# Exploring a minibinder's interface with a DUF4242 protein

Our target was a DUF4242 domain-containing protein from Rhodobacterales, possibly just one domain of it.

Target sequence: MSLQLLCRLDTTDPAALRAALSDDAEDQRNAGLSLLQLWTEDGANTLWCLFEANDRAKAEAWLQRAAADTHGRRAGVTGSQAHFLRTA

We began with a helical minibinder of 89 residues: SKEEELFKIFVSLQKEAIKSGNAKAYLKLFVAFMAILGPKMSLEDELIYANMIIEELEKKLEEKPNEELKDILVSMRSARRRTLKEMAQ

Predicted structure:
Amino acid sequence: MSLQLLCRLDTTDPAALRAALSDDAEDQRNAGLSLLQLWTEDGANTLWCLFEANDRAKAEAWLQRAAADTHGRRAGVTGSQAHFLRTA
Amino acid sequence: SKEEELFKIFVSLQKEAIKSGNAKAYLKLFVAFMAILGPKMSLEDELIYANMIIEELEKKLEEKPNEELKDILVSMRSARRRTLKEMAQ
Repeated sequence: MSLQLLCRLDTTDPAALRAALSDDAEDQRNAGLSLLQLWTEDGANTLWCLFEANDRAKAEAWLQRAAADTHGRRAGVTGSQAHFLRTA
Repeated sequence: SKEEELFKIFVSLQKEAIKSGNAKAYLKLFVAFMAILGPKMSLEDELIYANMIIEELEKKLEEKPNEELKDILVSMRSARRRTLKEMAQ
């Protein structure tokens, strides 16, 4: 049963954040994360990312690094949430 | 300046965590460092920081394999790449 990670990212600049997420693919993969879907929320400055997570501990460490990183702030990130999920 | 002193102290502590193979200690120091100094760093400061940490990680990983430190190295190289792209804009 695969583990999934769903992230919500609020941003003042959705295009910049989308580009930053694309540029982060190697770090994501190395953390055991594979991006399955990326959405922009209709009518809001919010991106939703769904990852397959192959290693819970690495994904948690990645979340901590990503939340602290200056590049999110410069891409306009104003808030974030993360949820580890399993198929019901 | 006070900011320069804090930068040197944090980087010294981060390097010691890396030398001892303690990725969890490095991560805690990184989070504190970025909270305190991150908003005040220029892109050039970020590049200097990234280069220092990458060098230390590379030295340690040549000495002894460490999966957590390798994850940090990949992350720092990605951050350096993003910083360089922003500087070119």

The site on the target was mostly helical and rich in charge. It included the acidic D23, D24, E26 and D27, the basic K58, R65, R73 and R74, and a stretch from A68 to H71. The binder faced it with helices 2, 3 and 4.

All structures and binding outcomes here are computational predictions, and none was measured. A script chose the mutations, and each mutant was built from the running best and compared with it.

## The faces of helices 2 and 4

The first mutant combined F30L, G38F, R82P and E86H. Binder F30 had rested on target A68, and G38 had a backbone hydrogen bond with target R73. Binder R82 had formed salt bridges with target D24 and D69, and E86 with target R74. This mutant was expected to be a much weaker binder. It could not be placed reliably, perhaps because it gave up those charge pairs while putting proline into a helix.

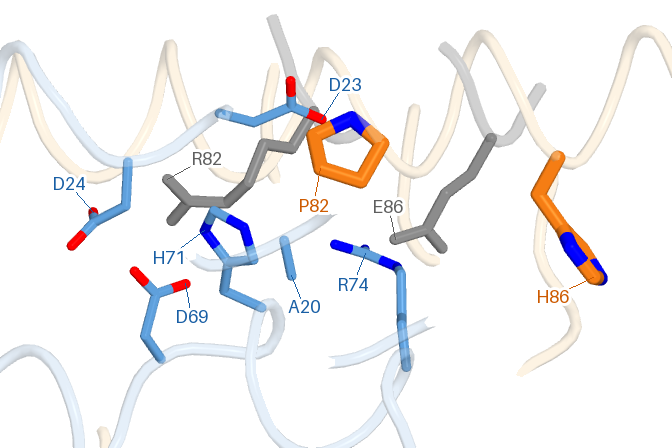
R82P and E86H near target D24, D69 and R74, with old side chains gray, new ones orange and target residues blue. In every panel, a dashed line is a polar contact in that particular model; only those that persist from model to model count as bonds in the text.

Next came V74F and S78Y, on helix 4. The binder's valine had lain against target E26 and N30, while its serine only grazed D23, D24 and D27. The prediction was for a weaker binder. Both rings found contacts, and the tyrosine hydrogen-bonded to the backbone of target D23, but binder R82 lost its packing against that residue. Bulk on this acidic patch may have disturbed the neighbouring contacts.

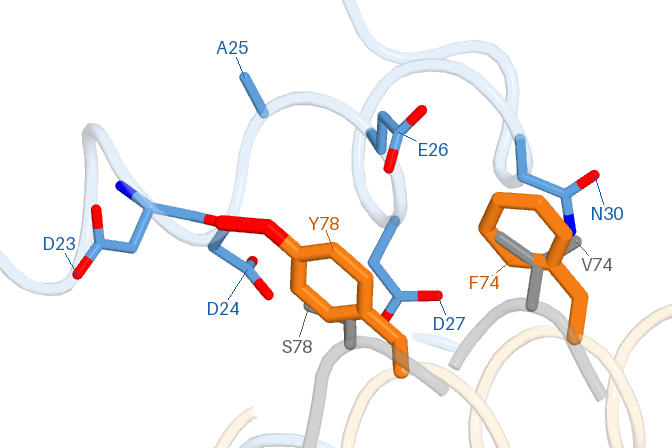
S78Y and V74F beside target D23, D24, E26, D27 and N30.

S78F replaced the same lightly engaged serine, together with M34W, whose methionine had touched target A68. Here we expected a far weaker binder. No dependable pose emerged; either ring could have crowded the interface.

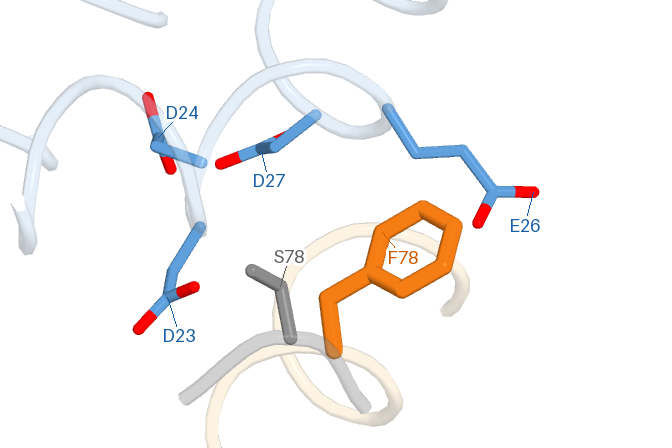
S78F facing target D23, D24, E26 and D27.

Then we had L27A, V31T, S75A and A79K. Binder L27 had leaned on target Q64, and V31 had brushed Q64 and A68. Binder S75 had hydrogen-bonded to target D27 and R65, while A79 had a backbone hydrogen bond with target H71. The mutant was expected to be a much stronger binder, and it became the running best, with all four mutations carried forward.

The new K79 formed a salt bridge with target D69, which binder R82 no longer paired with, and hydrogen-bonded to target T70 and H71. Binder T31 hydrogen-bonded to target Q64, which A27 now hardly reached, and A75 still lay against target R65. Binder F30 and M34 extended their packing to target D69, though T83 lost its bonds to target H71. The new polar contacts plausibly outweighed those lost, but no single mutation could take the credit.

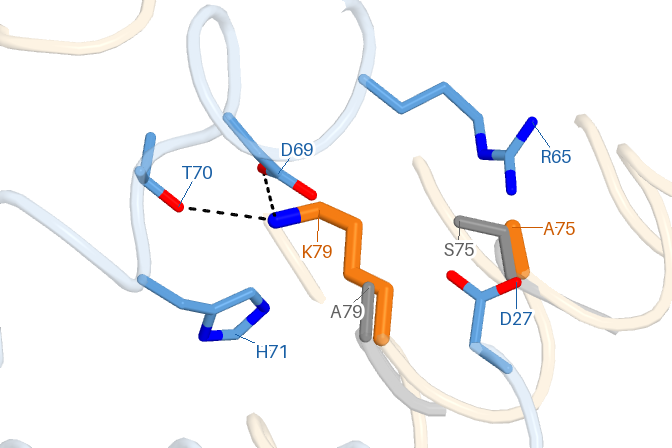
A79K and S75A among target D27, R65, D69, T70 and H71.

V74N and K85Y changed the binder's valine against target N30 and its lysine paired with target D23. A much weaker binder was predicted. The model found no convincing placement, possibly because a nonpolar contact and a salt bridge were sacrificed together.

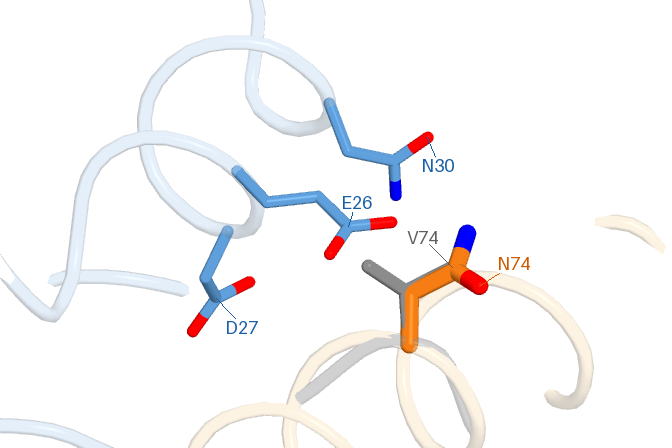
V74N near target E26, D27 and N30, overlaid on the pose of the running best.

## Around the target's R74 and K58

What about E46D and E86D? Both binder glutamates had formed salt bridges with target R74; E46 also hydrogen-bonded to target T70, and E86 to target H71. With the pair shortened, the design was expected to be a weaker binder. Binder D46 kept its contacts, but D86 lost the salt bridge and scarcely reached target H71. The likely lesson was that position 86 needed length as well as charge.

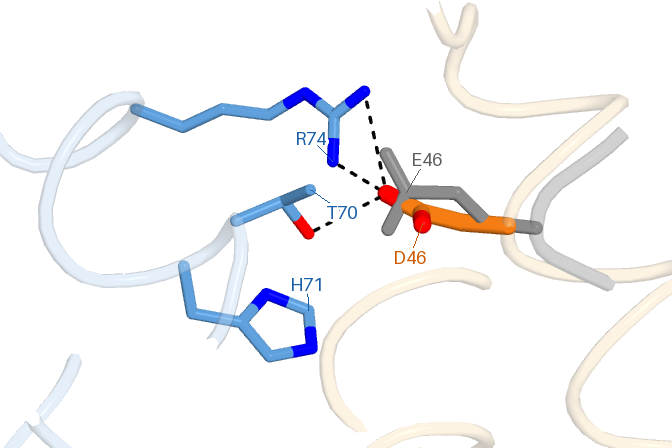
E46D beside target T70, H71 and R74.

The next mutant carried E67L, D71N, A75P and R82M. Binder E67 and D71 had both paired with target K58, A75 had touched target R65, and R82 had paired with target D24. It came out as a far weaker binder in the prediction. Its placement was uncertain, which fitted the removal of those charges and the arrival of a proline within helix 4.

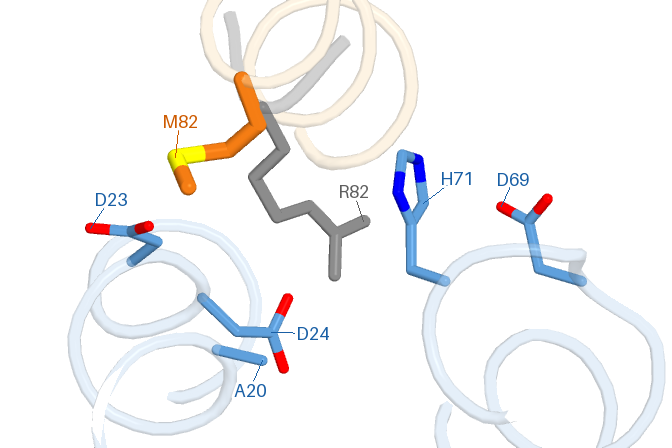
R82M near target D23, D24 and H71, overlaid on the pose of the running best.

F30L, S42Q, L43V and R81E followed. Binder F30 had covered target A68 and D69, S42 had skimmed target R74, L43 had rested against that arginine, and R81 had paired with target E26. We expected this to be a much weaker binder. There was no trustworthy complex to inspect, but the reversed charge could have repelled target E26, and the smaller hydrophobic residues may have packed less well.

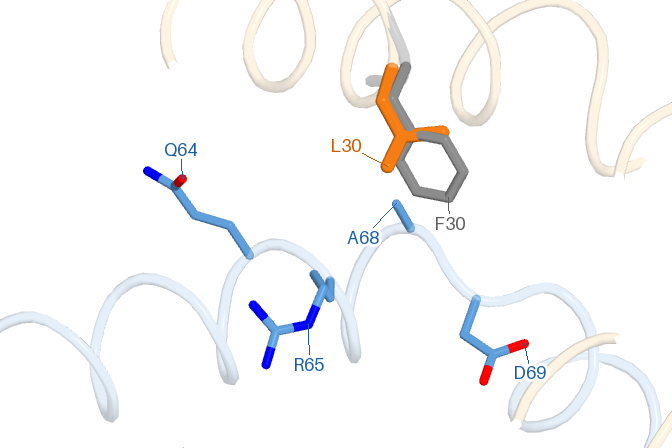
F30L beside target Q64, R65, A68 and D69.

Another mutant brought together M41I, E46Y, R82V and E86A. Target R74 had engaged the backbone of binder M41 and the charges of E46 and E86, while binder R82 had paired with target D24. A far weaker binder was the expectation. The pose was unresolved, plausibly because target R74 had lost both acidic partners and D24 its arginine.

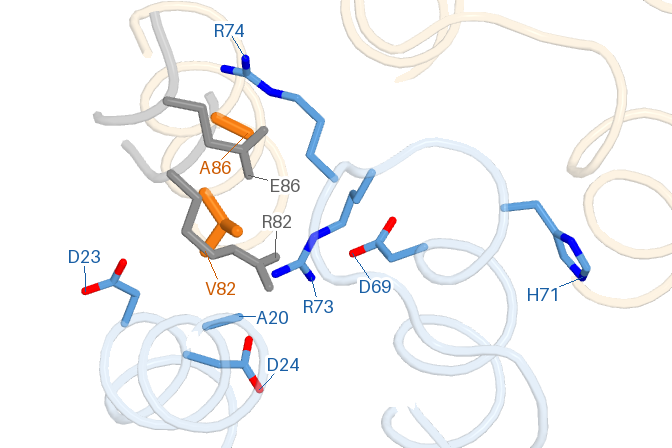
R82V and E86A near target D23, D24, H71 and R74.

With G38R, E67K, K85R and E86Q, we changed a binder glycine lying loosely by target T70 and R73, along with the partners of target K58, D23 and R74, respectively. This combination was expected to make a much weaker binder. It settled into no clear pose. Added positive charge facing target K58 and R73 was one possible cause.

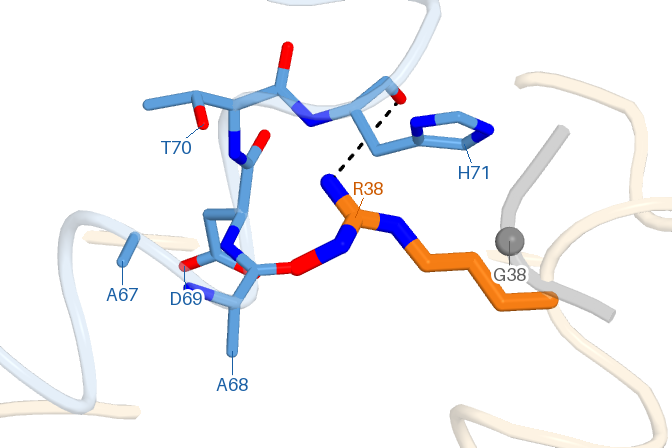
G38R near target A68, D69, T70 and H71.

## Around the target's D69 and its flanks

E46Y and K79R altered the two sides of this region. Binder E46 had engaged target T70 and R74, and K79 had engaged target D69, T70 and H71. The modelled result was a much weaker binder. The tyrosine merely lay against target R74, without the salt bridge or the hydrogen bond to T70. Binder R79 still paired with target D69, but left T70 and H71 for the backbone of R65, close to that residue's positive charge. Helix 2 also lost some packing, so either mutation might have unsettled the region.

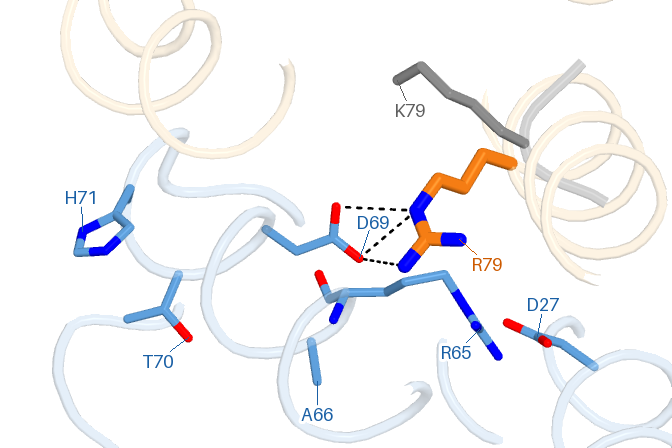
K79R among target R65, D69, T70 and H71.

Then came P39D and D71W. The binder's proline had touched target R73, and its aspartate had bonded to target N30 and K58. This mutant was expected to be a far weaker binder. It adopted a different pose, with binder W71 against target A67, T70 and T78, and binder D39 near the like-charged target D55. Losing the aspartate's anchoring contacts may have helped to dislodge it.

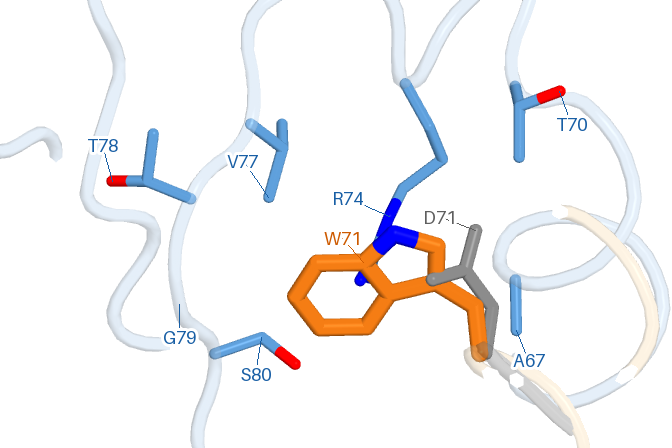
D71W near target A67, T70 and T78, with the earlier binder superimposed on the mutant's pose.

N22D and S42A both fell in binder loops. N22 had no lasting contact with the target, and S42 only grazed target R74. The pair was expected to give a stronger binder, and both mutations were kept in the new running best. Neither new residue touched the target consistently, so the contacts did not explain the gain.

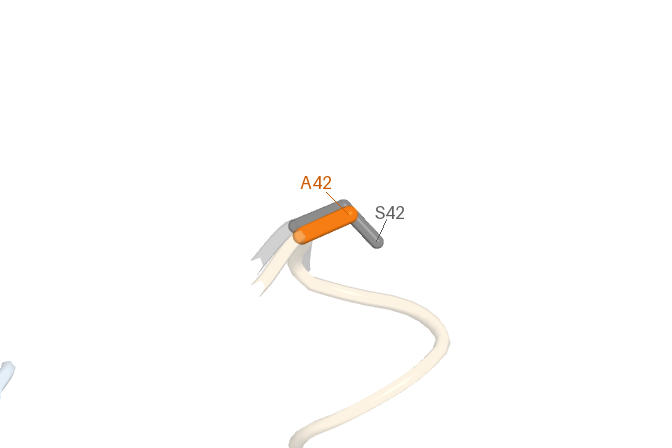
S42A, with no target residue close enough to be drawn.

We moved to E46R, V74T, K79I and T83I. Binder E46 had paired with target R74, and V74 had lain on target E26 and N30. Binder K79 had bonded to target D69, T70 and H71, while T83 just brushed that histidine. The calculation pointed to a much weaker binder. No reliable arrangement appeared, perhaps because one arginine now faced another and isoleucine could not reproduce the lysine's polar contacts.

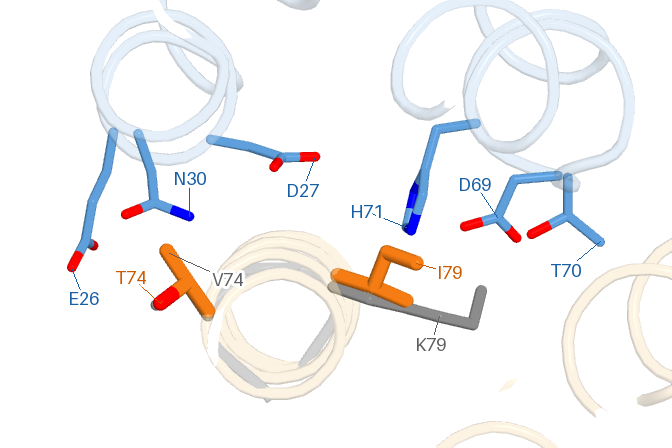
K79I and V74T near target E26, N30, D69 and H71, overlaid on the pose of the running best.

K79R returned alongside K28E, L43D and E67D. Binder K79 had bonded to target D69, T70 and H71, K28 had no steady partner, L43 had rested on target R74, and E67 had paired with target K58. The mutant was expected to be a much weaker binder. Binder D43 gained a salt bridge with target R74, and E28 stayed unengaged, but D67 lost target K58, probably for lack of reach. Binder R79 kept target D69 and T70 without the hydrogen bond to H71. As in the earlier K79R mutant, binder F30 and M34 lost contact with target D69, suggesting that arginine fitted this corner less neatly.

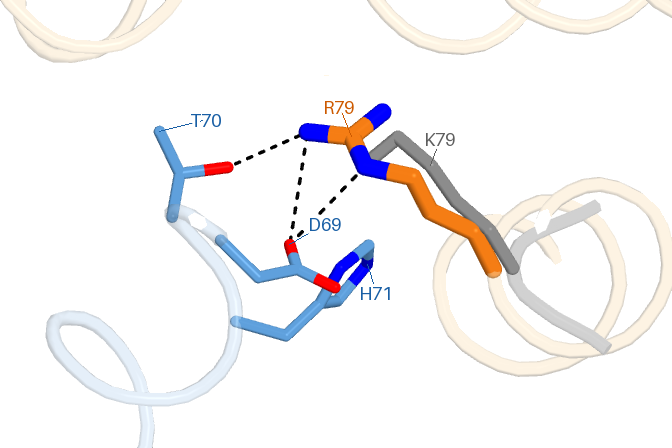
K79R beside target D69, T70 and H71.

G38R was also paired with A75L. The binder's glycine had sat lightly by target T70 and R73, and its alanine against target R65. We expected a far weaker binder from these two. The model could not place it with confidence; either position may have lacked room for a larger side chain.

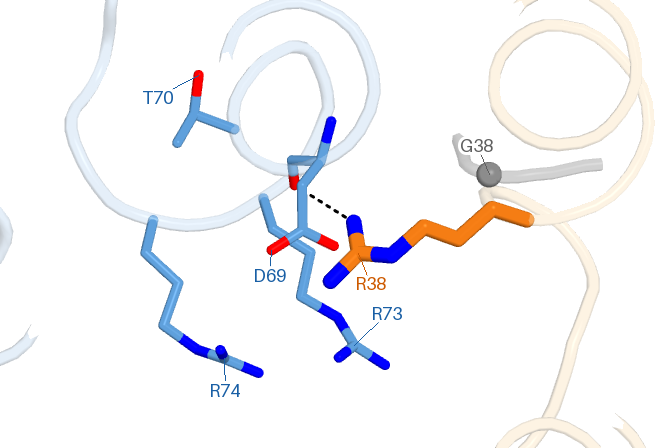
G38R near target D69, T70, R73 and R74.

## The whole interface

The overall best design carried N22D, L27A, V31T, S42A, S75A and A79K. It was expected to be a much stronger binder than the starting design, and its interface was modelled with confidence.

Final sequence: SKEEELFKIFVSLQKEAIKSGDAKAYAKLFTAFMAILGPKMALEDELIYANMIIEELEKKLEEKPNEELKDILVAMRSKRRRTLKEMAQ

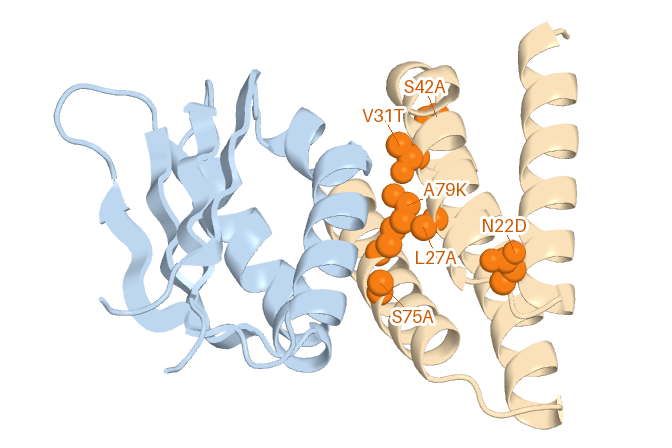
The final complex, with the target pale blue, the binder pale orange and side chains that differ from the start as orange spheres.

So what did this target want? The predictions favored complementary charges with enough reach. On the binder, that meant acidic E67 and D71 for target K58, and E46 and E86 for target R74. It also meant basic R81, R82 and K85 for target E26, D24 and D23, respectively, and lysine at 79 for target D69, T70 and H71.

Between those charges, the favored design set binder F30 and M34 over target A68 and D69, with T31 hydrogen-bonding to target Q64. Nonpolar binder residues P39, L43, V74 and A75 lay against target R73, R74, N30 and R65, respectively.

The predictions disfavored mutants with bulky residues at binder positions 38, 75 or 78, prolines in helix 4, shortened glutamates at 67 or 86, arginine at 79, or salt bridges removed or reversed. Since the mutations always came in groups, these preferences remained inferences about each position.